Client: A glutamate sits on a loop between two nearby prolines, at the site my nanobody faces. The target is a conserved Vibrio protein with a double-stranded beta-helix domain.

Target: MKKMITPCITSLIISSGVYAASSKDLVKSTQSWNGTELPSINLQHPQVTIKEITIAPGERLPVHLHPVINAGILLEGKLRVYSEDRQKVLQLEAGTEHNNLIEMVNQYHYGVNNGSQPAKIVVFYISEKDGTVTKLKH

Starting nanobody: QVQLQESGGGLVQAGGSLRLSCAVSGISVRIFPIYWYRQAPGKQRELVAIIYSNGRTNYADSAKGRFTISRDNTKNTVYLQMDNLKPEDTAVYYCNAGFIDLNYWGQGTQVTVSS

Modelled complex:
Amino acid sequence: MKKMITPCITSLIISSGVYAASSKDLVKSTQSWNGTELPSINLQHPQVTIKEITIAPGERLPVHLHPVINAGILLEGKLRVYSEDRQKVLQLEAGTEHNNLIEMVNQYHYGVNNGSQPAKIVVFYISEKDGTVTKLKH
Amino acid sequence: QVQLQESGGGLVQAGGSLRLSCAVSGISVRIFPIYWYRQAPGKQRELVAIIYSNGRTNYADSAKGRFTISRDNTKNTVYLQMDNLKPEDTAVYYCNAGFIDLNYWGQGTQVTVSS
């Protein structure tokens, strides 16, 4: 009995999974990126918003919170997210596995485009119909 | 309350200049990007210029080289300097501050450029 000596055959078979329907989780969590548990939600008339946000190089966004669960994926550039007290920091980079977040809910935070190119992020919000998804800090 | 109030519109002959002002209260122009839009009769509202929180600017093609957006952080005011005005610049000009679902508009100021 002769052993098969042709290890090169395995590389050709592996590529079939790339061309078929497939999926992977980018993130799956019951917590926002800072470790805080996501709140329960109870919506009478739900509304979903998917928003594309462009942030200029070096721009710092206002300090704000979201009263609703929201999650995002960075399509272009870099974005650094801080808790208001700067004790928690998340660096997002498009084109890497660090391109997504489950954002903080009811906690003040802000973002900075710390890159030299525009940052483009798509954010999913689920709210009551016509409900507020952003509150500025006073 | 967040409020935006435009001023400085008026009638001017072609080739002339105007400076529009947007006085802002309730938010800081240092932190909040400010936009200028315009709307001519029967046309859609169109972007004219942006000043971002970091002071960078961007312009629509129709405004490049003729219009300059600027700000005075101590007066919390944004300006649109409009030079070499043409009849097609006739419109109501609005300032706007937008962030996510927050959207604040001024009342608008009329600019009319006669030939």

Consultant: That is the target's Glu59, numbering each chain sequentially. The structures are computed rather than measured, so every effect on binding is a prediction.

Client: The first trial is I100L. The binder's Ile100, in CDR3, rests on target Lys51, Tyr125 and Thr134. Does that favour binding or disfavour it?

Consultant: It strongly disfavours predicted binding, leaving no reliable pose. Leucine is equally greasy but branches farther out, so shape probably matters here.

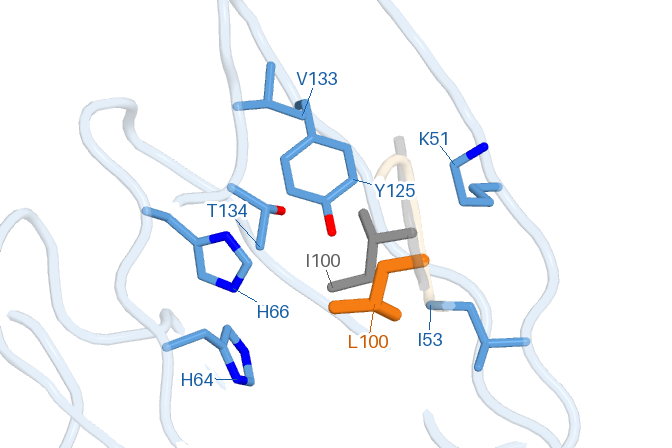
I100L near target Lys51, Tyr125 and Thr134, with the old side chain grey, the new orange and the target blue. Throughout, dashed lines are the polar contacts of just the one model drawn; the description keeps to bonds found in a majority of the models.

Client: Next, I100L comes with I27M and P33S in CDR1, where Ile27 grazes target Leu136 and Pro33 grazes Glu59. Is binding increased, decreased or unchanged?

Consultant: Decreased, by prediction, and again the pose is uncertain. Leu100 could account for that alone. The starting design remains the baseline.

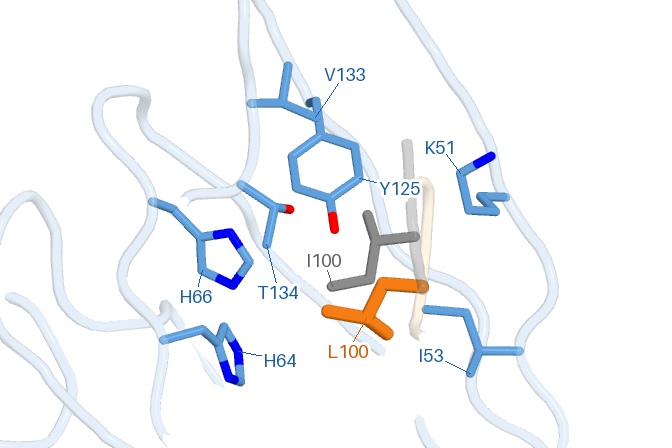
I100L beside target Lys51, Ile53 and Tyr125.

Client: In CDR2, Ser53 hydrogen-bonds to the backbone of target Arg60. Does S53D damage binding?

Consultant: It does; modelled binding suffers, with no dependable pose. Aspartate's negative charge may be repelled by the target's Glu59.

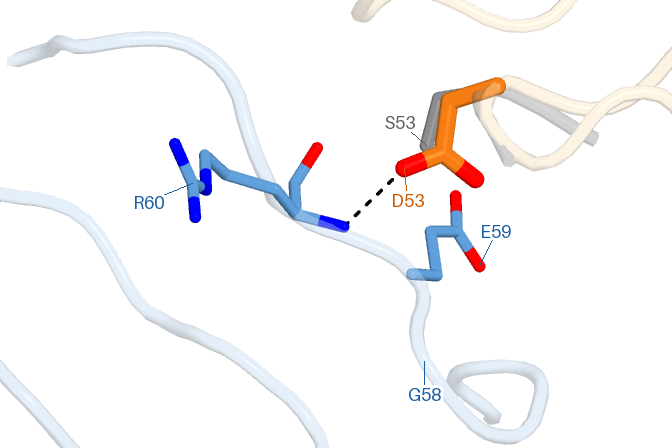
S53D near target Gly58, Glu59 and Arg60.

Client: What happens to affinity with I31N, P33A, S53T and R56V? Besides those contacts of Pro33 and Ser53, Ile31 touches target Pro62, and Arg56 touches Pro57.

Consultant: Predicted affinity rises, making this the baseline. Thr53 keeps the Arg60 bond, packs against target Glu59 and hydrogen-bonds to it through both backbone and side chain. Asn31 still meets Pro62, though the binder's Phe32 leaves it, and Ala33 and Val56 make no lasting contact. Thr53 is a plausible contributor, but no mutation is isolated.

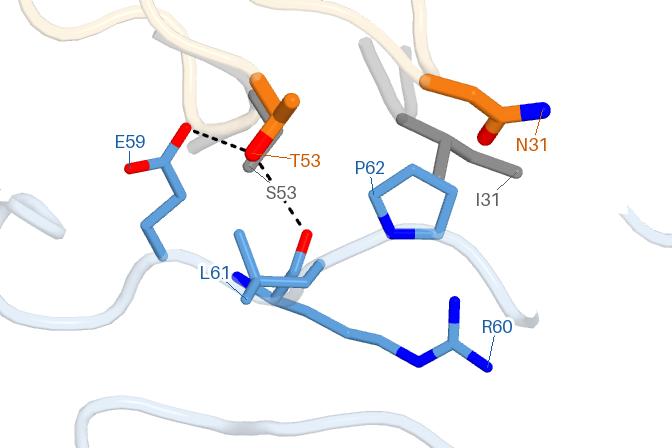
S53T and I31N with target Glu59, Arg60 and Pro62.

Client: Phe32 now lies against target Leu136. Does F32Y help or hinder?

Consultant: It helps predicted binding and joins the baseline. Tyr32 keeps Leu136, while the binder's Val56 gains target Ala56 and Thr53 loses its Arg60 bond. The added hydroxyl has no evident partner, so the contacts don't readily explain the gain.

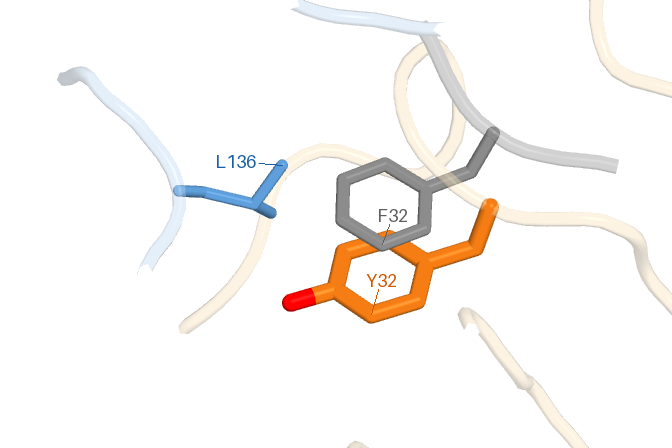
F32Y beside target Leu136.

Client: The binder's Asn54 hydrogen-bonds to the backbone of target Pro57 and leans on Glu59. How would you classify binding after N54S?

Consultant: Greatly decreased in the model, with no settled pose. Serine may be too short to reproduce asparagine's bond.

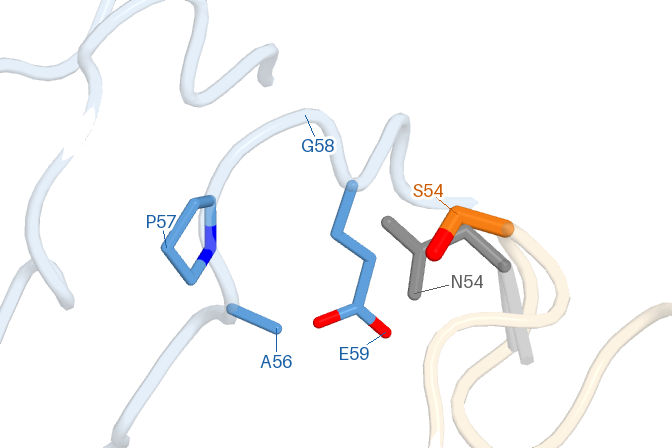
N54S near target Pro57, Gly58 and Glu59.

Client: Ser28 and Val29 in CDR1 and Asn103 in CDR3 have no consistent target contact. Do S28I, V29L and N103S do any harm?

Consultant: They don't; predicted binding improves, and all three enter the baseline. Ile28 reaches target His138, and Asn31 adds Leu136, while Leu29 and Ser103 stay off the interface. The wider contact may help, though the credit can't be divided.

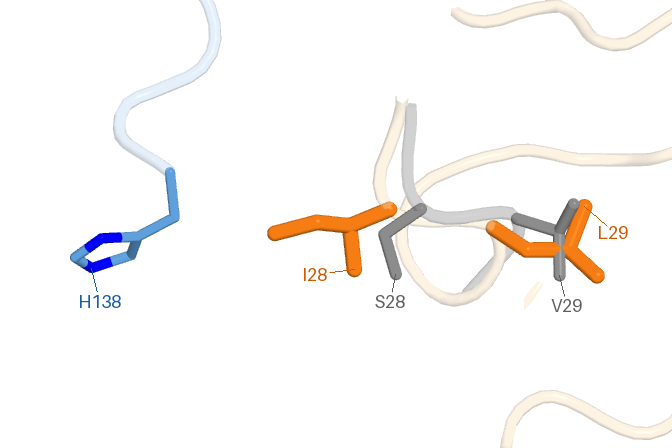
S28I and V29L, with target His138.

Client: Leu102 in CDR3 sits on target Thr134 and Leu136. What does L102Y do to affinity?

Consultant: Computed affinity falls steeply, and no convincing pose emerges. A large, rigid ring probably cannot fit where leucine does.

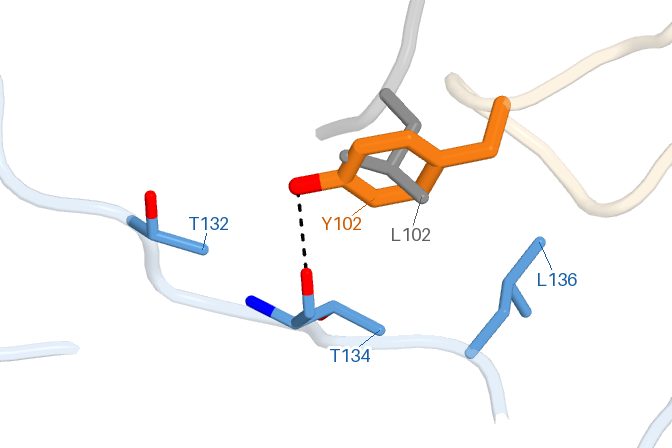
L102Y near target Thr132, Thr134 and Leu136.

Client: Take T53Q, N54Y and I100M. Thr53 and Asn54 bond to target Glu59 and Pro57 respectively, while Ile100 now touches target Lys51, Ile53 and Tyr125. Favourable or unfavourable?

Consultant: Very unfavourable, as predicted, and the pose is unresolved. Longer side chains may disturb both the CDR2 bonds and the CDR3 packing, but no single mutation can be blamed.

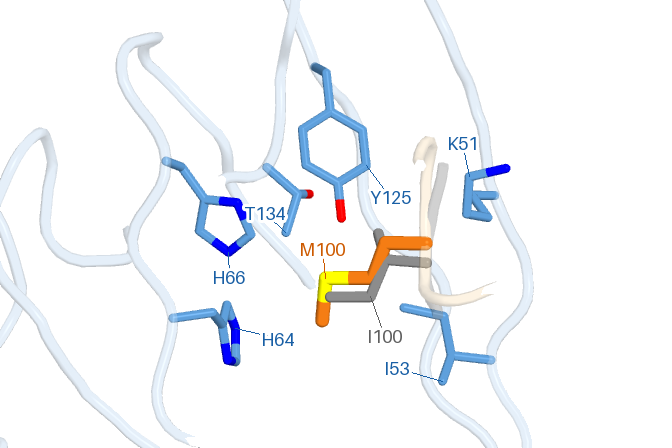
I100M among target Lys51, Ile53 and Tyr125.

Client: Consider N31I, F99L and D101A. Asn31 meets target Pro62 and Leu136. Phe99 contacts Leu61, Pro62, His64, Thr134 and Leu136, and Asp101 hydrogen-bonds to the Val133 and Thr134 backbone and to Thr134's side chain. Does binding increase, decrease or hold?

Consultant: Predicted binding decreases sharply, without a trustworthy pose. Leucine offers less surface than the ring, and alanine lacks a hydrogen-bonding side chain; either could be costly.

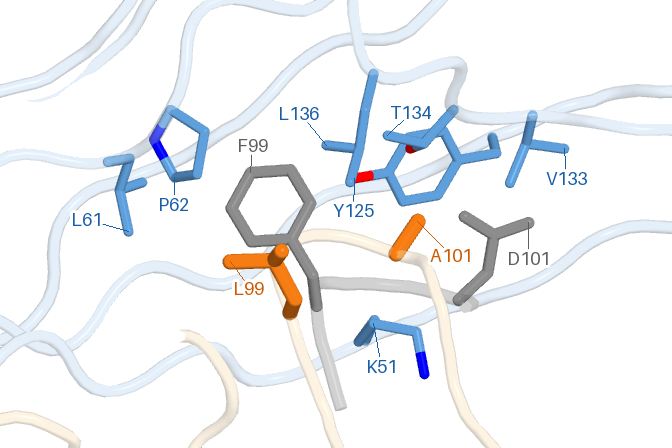
D101A and F99L with target Pro62, Val133, Thr134 and Leu136.

Client: Tyr32 rests on target Leu136. Is Y32K damaging?

Consultant: It is; modelled binding suffers badly, and the binder has no clear placement. A flexible, charged lysine probably covers that leucine less well than either aromatic ring.

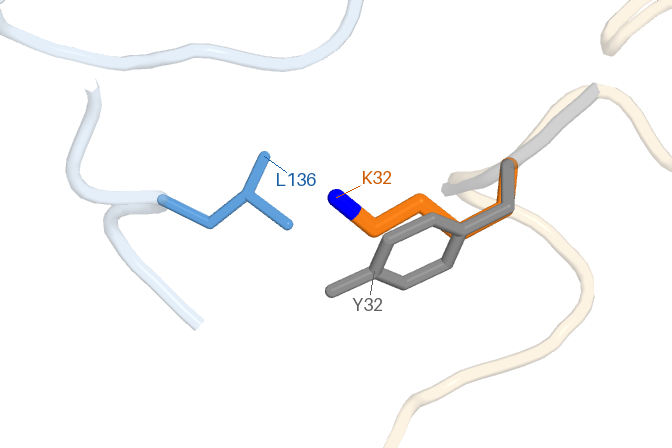
Y32K, laid onto the earlier design's pose, beside target Leu136.

Client: What becomes of affinity with Y52M, N54K, V56I and D101V? The binder's Tyr52 lies across target Thr54, Ala56 and Glu59, and Val56 also touches Ala56. Asn54 and Asp101 hold their bonds to the target backbone.

Consultant: Expected affinity drops a long way, with no credible pose. Losing a ring and altering two hydrogen-bonding residues at once leaves several possible causes.

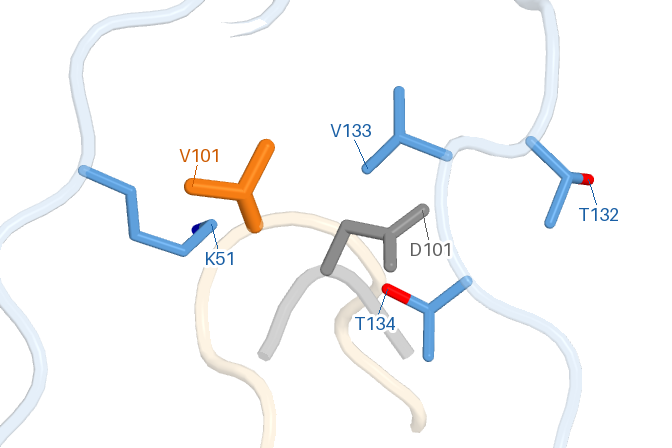
D101V, laid onto the earlier design's pose, near target Val133 and Thr134.

Client: Does Y52R alone, replacing that ring on target Thr54, Ala56 and Glu59, favour binding?

Consultant: It heavily disfavours predicted binding. Arg52 hydrogen-bonds to the target's Thr54 backbone and touches Glu59, but loses Ala56, while Ile100 trades target Ile53 for Thr134. No salt bridge to Glu59 appears, and the new bond apparently cannot replace the ring's packing.

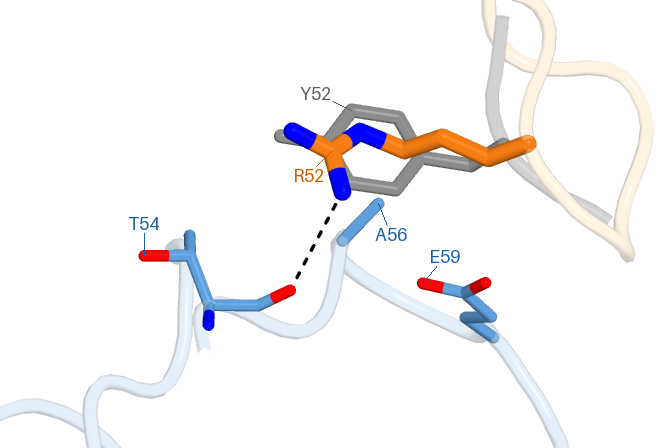
Y52R with target Thr54, Ala56 and Glu59.

Client: Classify Y52F, F99M and D101H together. They replace the same Tyr52 ring, the Phe99 ring by target Pro62, and Asp101's bonds to Val133 and Thr134.

Consultant: Computed binding is much decreased, and the pose is doubtful. Histidine may not reproduce aspartate's bonds, nor methionine a flat ring. Whether Tyr52 needs its hydroxyl stays open.

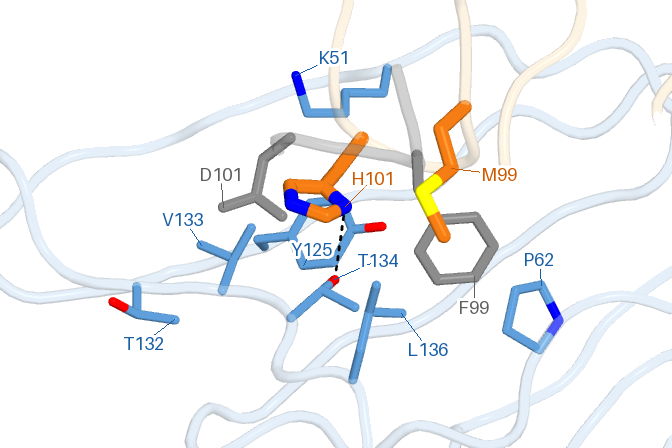
D101H and F99M near target Pro62, Val133, Thr134 and Leu136.

Client: Back to Asn54 and its bond to target Pro57. Does N54F hurt?

Consultant: It does, severely, in the prediction, leaving no firm pose. Phenylalanine's side chain cannot hydrogen-bond. With serine also faring poorly, this spot seems to need asparagine's combination of reach and polarity.

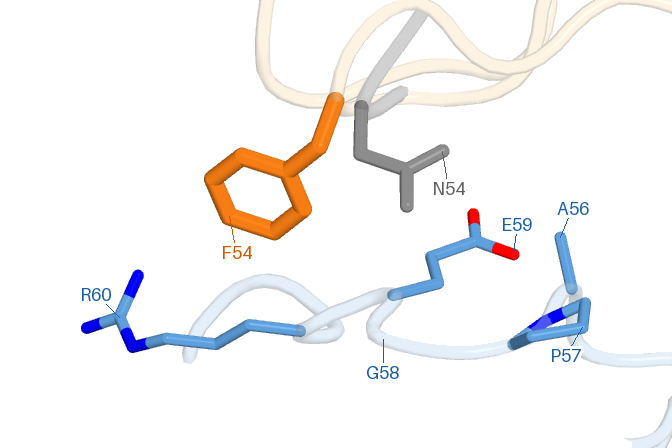
N54F near target Pro57, Gly58 and Glu59.

Client: The binder's Ile28 touches target His138, Thr53 holds Glu59, and Val56 meets Ala56. How does affinity respond to I28L, T53S and V56R?

Consultant: Predicted affinity falls a great deal, with no assured pose. Two mutations restore starting residues, which hints that Thr53 or Val56 matters, but I28L confounds the comparison.

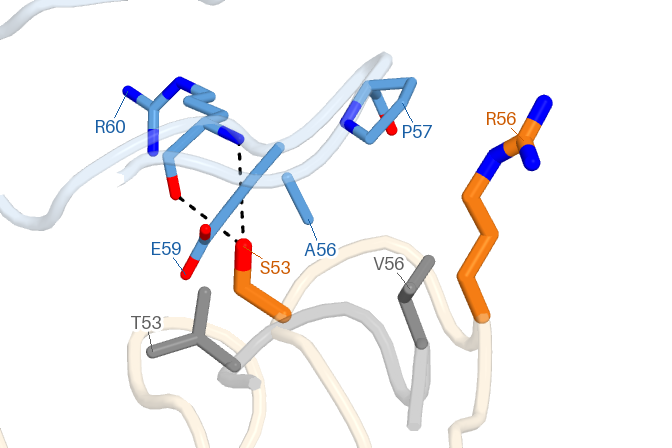
T53S and V56R with target Ala56, Pro57, Glu59 and Arg60.

Client: Tyr52 and Thr53 both contact target Glu59, and Phe99 spans Leu61 to Leu136. Do Y52W, T53Q and F99M favour or disfavour binding?

Consultant: They strongly disfavour modelled binding, and no pose is secure. Bulkier residues may crowd the Glu59 loop, and methionine may fill Phe99's place poorly; the effects are inseparable.

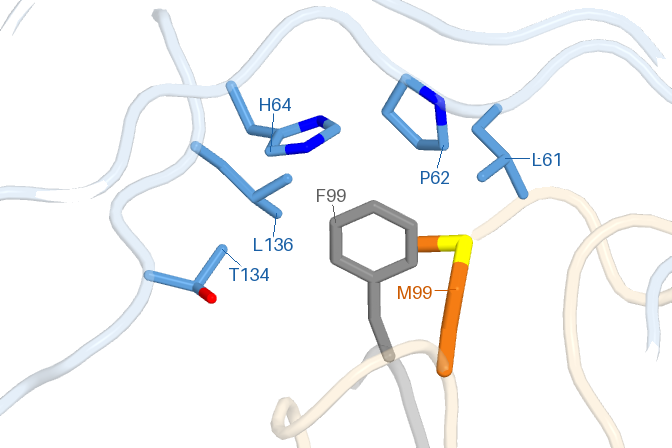
F99M among target Leu61, Pro62, His64, Thr134 and Leu136.

Client: Which design comes out best overall?

Consultant: The baseline carrying S28I, V29L, I31N, F32Y, P33A, S53T, R56V and N103S. It is predicted to bind far better than the start, with a confidently modelled interface.

Final design: QVQLQESGGGLVQAGGSLRLSCAVSGIILRNYAIYWYRQAPGKQRELVAIIYTNGVTNYADSAKGRFTISRDNTKNTVYLQMDNLKPEDTAVYYCNAGFIDLSYWGQGTQVTVSS

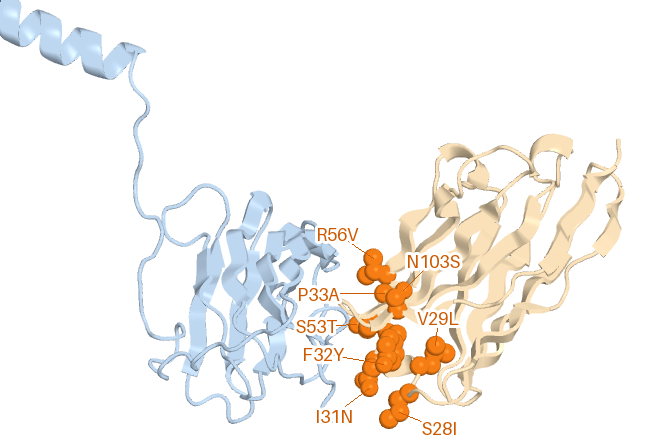
The final complex, with the target pale blue, the binder pale orange and side chains differing from the start as orange spheres.

Client: So what does this target want from a binder?

Consultant: Along the target's Glu59 loop, the predictions favour a ring at binder position 52, threonine at 53 to bond with Glu59, and asparagine at 54 for the Pro57 backbone.

In CDR3, they favour Ile100's branched shape against target Lys51, Ile53 and Tyr125, and Leu102 on Thr134 and Leu136. Phe99's broad packing and Asp101's hydrogen bonds also look worth keeping, though both were only changed in combinations. In CDR1, they favour tyrosine at 32 against target Leu136 and, more tentatively, Ile28 reaching His138.

They argue against positive charges replacing the binder's rings at 32 and 52, aspartate at 53, serine or phenylalanine at 54, leucine at 100 and tyrosine at 102. The predicted gains come with CDR3's contact residues left intact and changes made around them.